Mutating a minibinder against sporulation protein YabP

The target is sporulation protein YabP from Eubacteriales.

Target sequence: MVDPKITNEAKASHNLILNNRKKADMTGVTDVDNFNEDYILLHTELGYMEIRGSSLRIVKLDVENKKLSVEGEIAAIIYDDKSAKKATKGFWGK

Starting binder: PLRVLYEEIKRIVIRKRKRISPDVEEKDVRVLVRKIVRQSLERNGYSLRIAEVIVDILMEVLRQQN

Predicted structure:
């Protein structure tokens, strides 16, 4: 029994689950440009994305399956469609 | 000059690893940290192959500390 939405999203999509503004679980993460305790700059299948906050930490990373989880105090999540059209690099600089 | 590069990379690796949970698999941490170091050093003209080797060595050394 296969859920078409799950299968379709695993191939070409990006999901974000934000819990209590303290944890963000993401799929479809194709690259991370930089990170520190105040922000995380990353690329997704659906565009460039920034997480702003404080005390940010990466708590889960699965490069092969394009998963990233971040914990901390999350203030903003911002997508930038302009960067998505420019992103032609391989996964994680490969 | 190689010692200066090693110290620069070491500082970056230590700083970035503080923002990554120890529960993250070493193979994934290595990929992320290598990319960050590569980006930081491109502006300084250092050989990226040497930087990647130093990152691999540092990640192994830091792993054995636990």
């Amino acid at each position: 029994m296969v859920d078409p939405k799950i299968t379709n999203e695993a191939k070409a999509s990006h999901n974000l689950i934000l819990n209590n503004r303290k944890k963000a679980d993401m799929t479809g993460v194709t690259d991370v440009d930089n990170f520190n305790e105040d922000y995380i700059l990353l690329h997704t299948e659906l565009g460039y994305m920034e997480i702003r906050g404080s005390s940010l930490r990466i708590v889960k990373l699965d490069v092969e399956n394009k998963k990233l989880s971040v914990e901390g105090e999350i203030a903003a999540i911002i997508y930038d469609d302009k960067s998505a059209k420019k992103a032609t690099k391989g996964f994680w600089g490969k | 000059p190689l010692r200066v590069l090693y110290e620069e990379i070491k500082r970056i690796v230590i700083r970035k690893r503080k923002r990554i949970s120890p529960d993250v698999e070493e193979k994934d941490v290595r990929v992320l940290v290598r990319k960050i170091v590569r980006q930081s050093l491109e502006r300084n003209g250092y050989s990226l192959r040497i930087a990647e080797v130093i990152v691999d060595i540092l990640m192994e050394v830091l792993r054995q500390q636990n």

All structures and binding effects described here come from computational prediction, and none from measurement.

1. Q39N shortens a glutamine in the binder's second helix that only grazes target D33. The mutant ranks about level with the starting design, which remains the running best. N39 hydrogen bonds to the D33 backbone and binder I36 picks up target N34, but these additions apparently count for little.

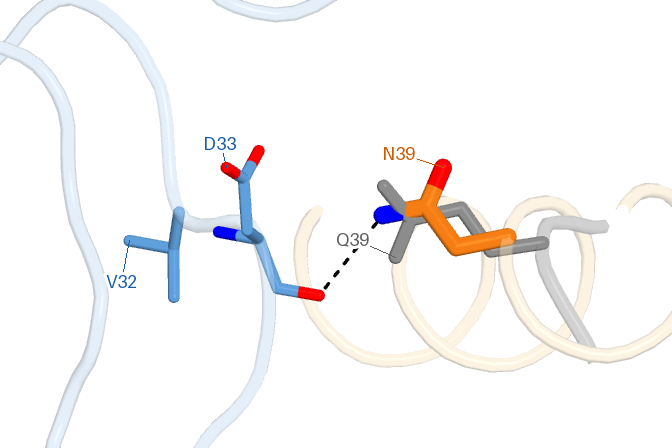
Q39N beside target V32 and D33, with the old side chain in gray, the new one in orange and target residues in blue. Here and below, any dashes link polar atoms that lie close in one sampled model; a bond that most other predictions lack is treated as absent in the text.

2. K18D reverses the charge of a first-helix lysine that just brushes target R57. The ranking hardly moves, and the mutation is not kept. D18 is just as marginal to R57, so a useful charge pair seems not to form. Binder R19 also loses its hydrogen bond to the target S55 backbone, at no evident cost.

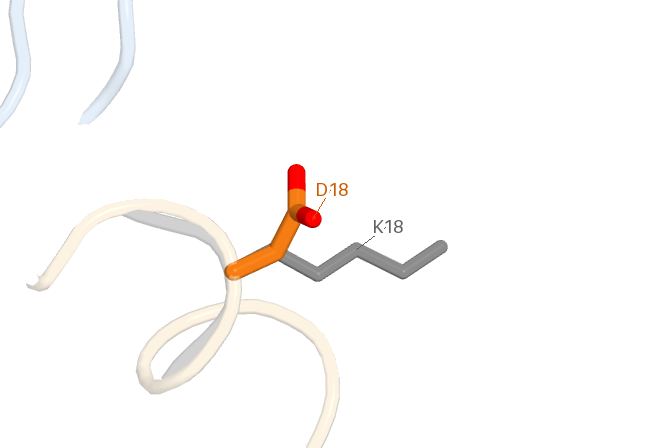
K18D, with no target residue near enough to draw.

3. R38L puts leucine in place of a second-helix arginine that has no lasting contact with the target. In silico the two designs are about equal, so R38 stays. The leucine finds no stable partner either, and the bond from binder R19 to target S55 again disappears without a penalty.

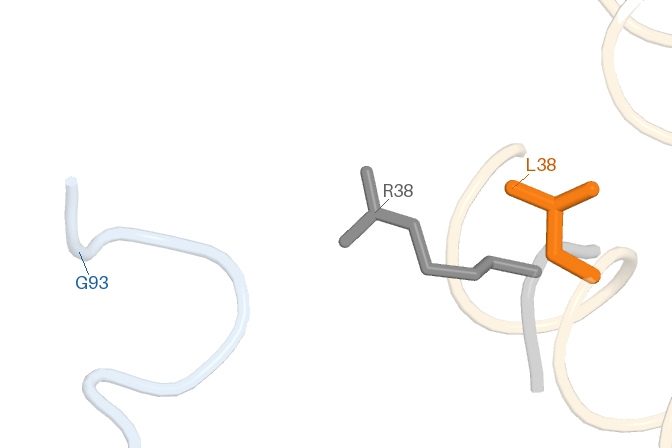
R38L, shown with target G93.

4. R19A trims a first-helix arginine that lies against target F35, N36 and E37, hydrogen bonds to the S55 and L56 backbones, and pairs its own backbone with that of I58. The mutant ranks worse and is dropped. Alanine retains the F35 contact and the backbone pairing but loses the rest, which suggests that a methyl group covers too little of this patch.

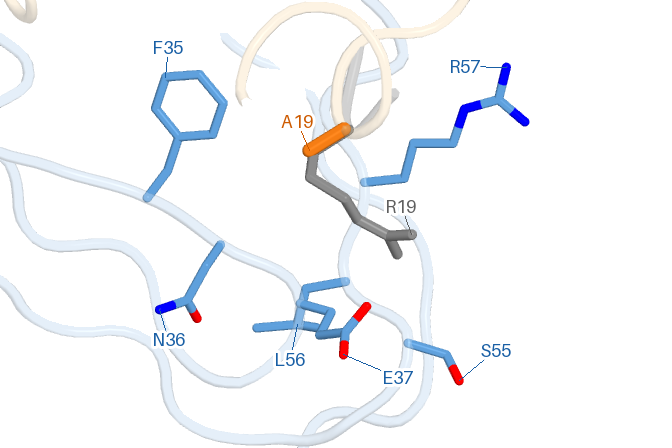
R19A among target F35, N36, E37, S55, L56 and R57.

5. D28L replaces a second-helix aspartate that rests against target L61, D62 and V63 and hydrogen bonds to the V63 backbone, despite the nearby negative charge of D62. The result is a far poorer predicted binder, so D28 stays. The mutant cannot be placed reliably on the target, leaving no new contacts to read. Plausibly the hydrogen bond, which a leucine side chain cannot make, matters more than the charge repulsion.

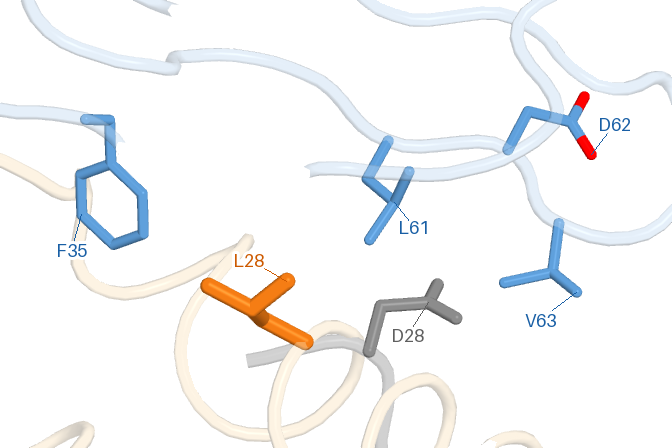
D28L with target F35, L61, D62 and V63.

6. V24H changes a valine in the loop between the first two helices, where it sits on target V59, K60 and L61. This mutant underperforms in silico and is set aside. Histidine keeps those neighbours and adds a hydrogen bond to the L61 backbone. Elsewhere, binder I20 gains target I58 and binder S21 bonds to the V59 backbone, while the R19 bond to S55 and the I36 contact with F35 are lost. The larger, more polar ring may fit this spot less comfortably than valine.

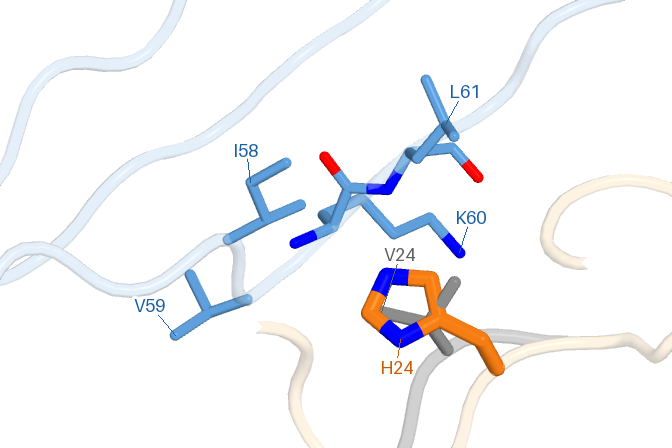
V24H alongside target I58, V59, K60 and L61.

7. K18E gives the lysine at the fringe of target R57 a longer acidic replacement. It ranks neither better nor worse, and the running best is unchanged. E18 makes no persistent target contact. With lysine, aspartate and glutamate all comparable, charge at this position seems unimportant.

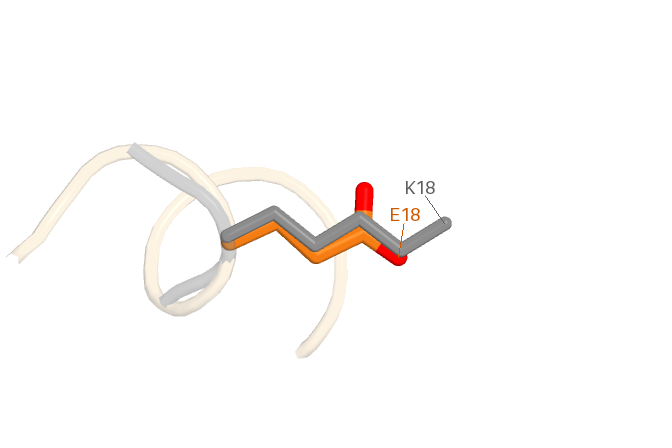
K18E, with no target residue within drawing range.

8. K16V replaces a first-helix lysine that leans on target F35 and hydrogen bonds to N34 and the F35 backbone. The mutant is a poorer predicted binder and is not kept. Valine still touches F35 but cannot supply the hydrogen bonds, which probably explains the drop. Binder K35 also loses its salt bridge to target D33.

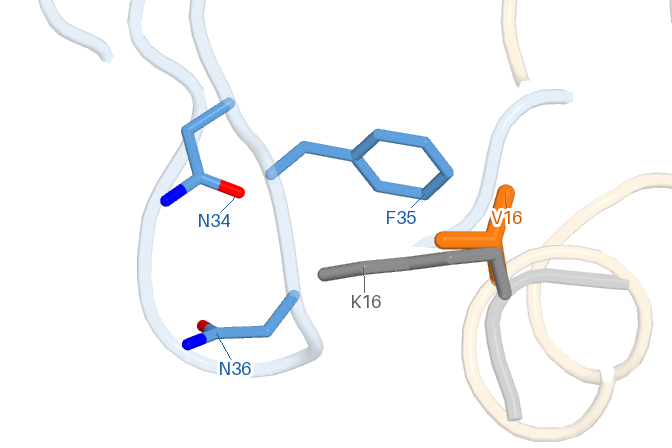
K16V next to target N34, F35 and N36.

9. I20Q swaps a loop isoleucine that nestles against target F35 for a polar residue of similar size. It ranks far worse, so isoleucine stays. No dependable bound arrangement emerges for the mutant. A reasonable guess is that an amide is a poor substitute for hydrocarbon beside the phenyl ring.

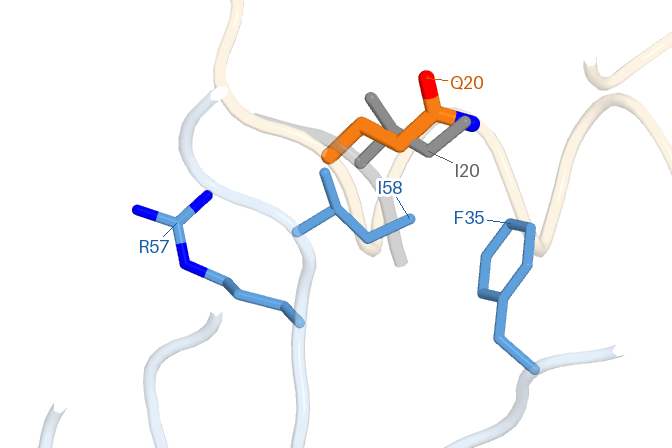
I20Q with target F35, R57 and I58.

10. K16Q offers a neutral hydrogen-bonding side chain in place of the lysine that engages target N34 and F35. It underperforms by a wide margin in silico and is discarded. Q16 touches F35 but makes none of lysine's hydrogen bonds, and the salt bridge from binder K35 to target D33 goes again. Lysine's reach or charge seems to be needed, though the contacts don't explain why glutamine fares worse than valine.

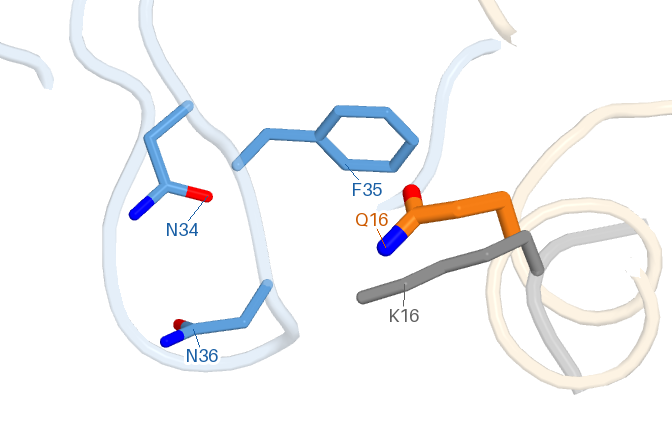
K16Q near target N34, F35 and N36.

11. K16E puts a negative charge at the same position facing target N34 and F35. The mutant ranks far worse, and K16 is retained. Glutamate scarcely reaches F35 and lacks the hydrogen bonds. Binder R19 also lets go of the target S55 and L56 backbones, although binder I20 gains I58. As with valine and glutamine, losing the ammonium group is the likely cause, and the acidic target stretch containing D33 and E37 may add repulsion.

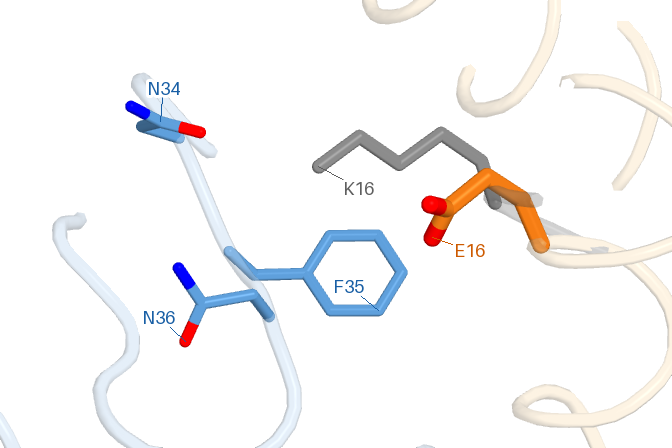
K16E shown against target N34, F35 and N36.

12. E52D shortens a third-helix glutamate that makes no regular contact with the target. The ranking is essentially unchanged, and E52 stays. Aspartate keeps the charge and also remains out of contact, so the interface probably has little to respond to.

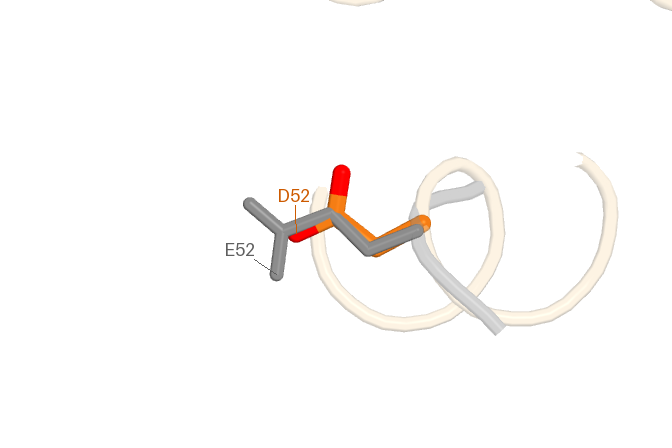
E52D, with no target residue close enough to show.

13. I20A cuts the loop isoleucine that touches target F35 down to a methyl group. The mutant ranks worse and is not adopted. A20 loses F35 and only skims R57 and I58, while binder V24 loses K60 and binder I36 loses F35. Together with I20Q, this suggests that the position needs both bulk and nonpolar character.

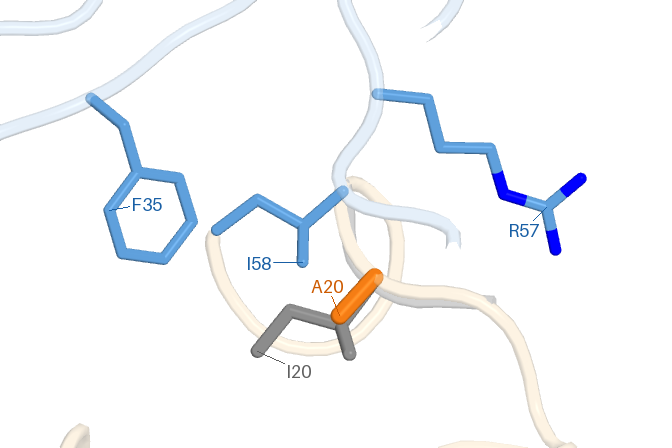
I20A beside target F35, R57 and I58.

14. R49A removes a long, charged side chain from the third helix, where it has no consistent target partner. The mutant outperforms the starting design in silico by a large margin and becomes the running best. A49 has no stable target contact either, and binder I36 loses its contact with F35, so the contacts don't explain the gain. An indirect effect on the binder's fold or overall charge is possible.

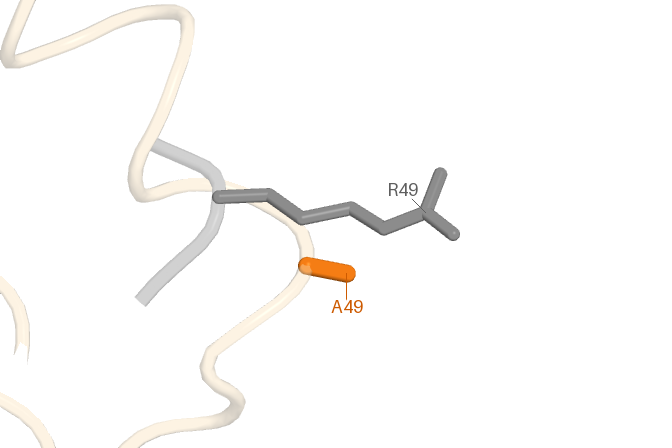
R49A, with no target residue near enough to appear.

15. L32V, made on the R49A design, shrinks a second-helix leucine that meets target V32, F35, L61 and W92. It is a much poorer predicted binder, so leucine stays. Valine keeps V32, F35 and L61 but misses W92. New contacts from binder I20 to I58, and from binder I36 to N34 and F35, fail to compensate. The shorter side chain probably underfills this hydrophobic patch, and its beta branching is also less suited to a helix.

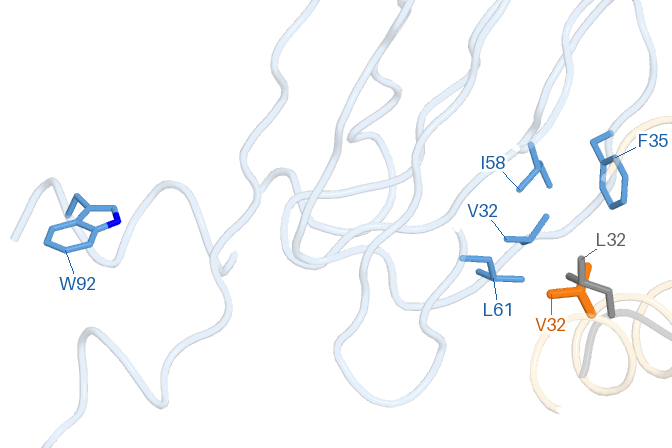
L32V among target V32, F35, I58, L61 and W92.

16. R19F replaces an arginine that, in the R49A design, holds only its contact with target F35 and its backbone pairing with I58. The mutant ranks about even with the running best and is not carried forward. Phenylalanine preserves these and extends to N36 and E37, so wider coverage alone does not appear to be enough.

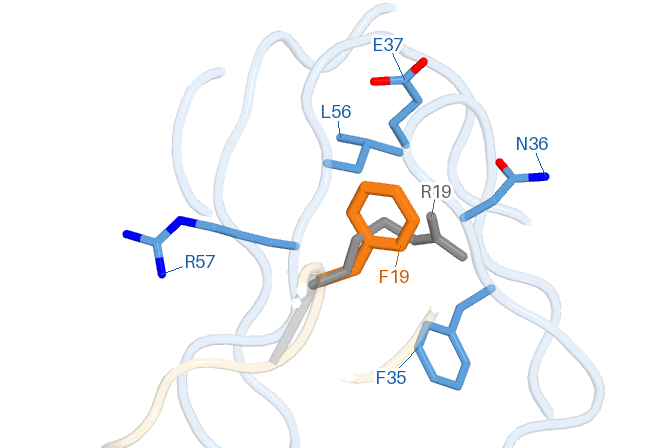
R19F with target F35, N36, E37, L56 and R57.

17. R19L tries an aliphatic side chain in place of that arginine, again beside target F35 and paired with the I58 backbone. It ranks better and takes over as the running best, with R49A retained. Leucine keeps the pairing and lies against F35, N36 and E37. Phenylalanine reaches the same residues, so the advantage may come from shape, with leucine covering more than alanine and fitting more easily than a rigid ring.

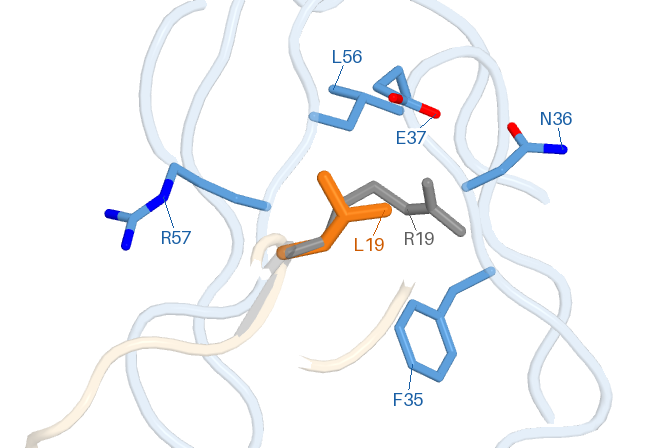
R19L beside target F35, N36, E37, L56 and R57.

18. L19H exchanges the new leucine, which covers target F35, N36 and E37 and pairs with the I58 backbone, for a polar ring. The mutant ranks far worse, and L19 stays. Histidine keeps all those contacts and adds a hydrogen bond to E37, and binder I36 regains F35, so lost contacts cannot be the reason. Partly burying a polar ring may cost more than the new bond returns.

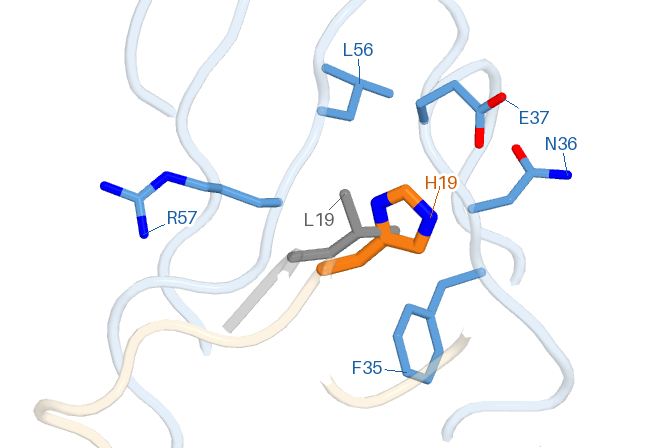
L19H next to target F35, N36, E37, L56 and R57.

The best design overall carries R49A and R19L. It is a far better predicted binder than the start, and its interface is modelled with confidence.

Final binder: PLRVLYEEIKRIVIRKRKLISPDVEEKDVRVLVRKIVRQSLERNGYSLAIAEVIVDILMEVLRQQN

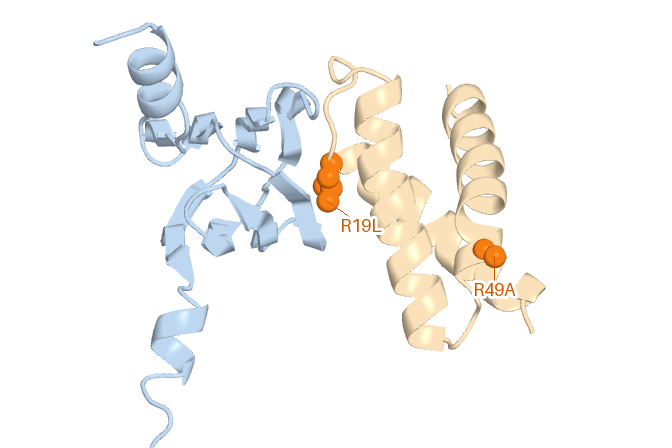
The final complex, with the target in pale blue, the binder in pale orange and the side chains that differ from the start as orange spheres.

The predictions favor a binder that surrounds target F35 with well-fitting aliphatic side chains: leucine at 19, isoleucine at 20 and leucine at 32, which also reaches target V32 and L61. Valine at 24 is preferred to histidine against target K60 and L61.

Around this core, they favor lysine at 16 for hydrogen bonding to target N34 and the F35 backbone, and aspartate at 28 for the V63 backbone. In the final model, the backbones of binder L19 and S21 pair with target I58, and binder K35 forms salt bridges with D31 and D33, though S21 and K35 are never mutated. Binder positions 18, 38, 39 and 52 tolerate the changes tried, and alanine is strongly favored over arginine at 49, away from the interface.

The predictions argue against shrinking 19 or 20 to alanine or 32 to valine, putting histidine at 19 or 24 or glutamine at 20, and giving up K16 or D28. An extra hydrogen bond is not enough to justify a mutation, since those gained at 19, 24 and 39 bring no predicted improvement.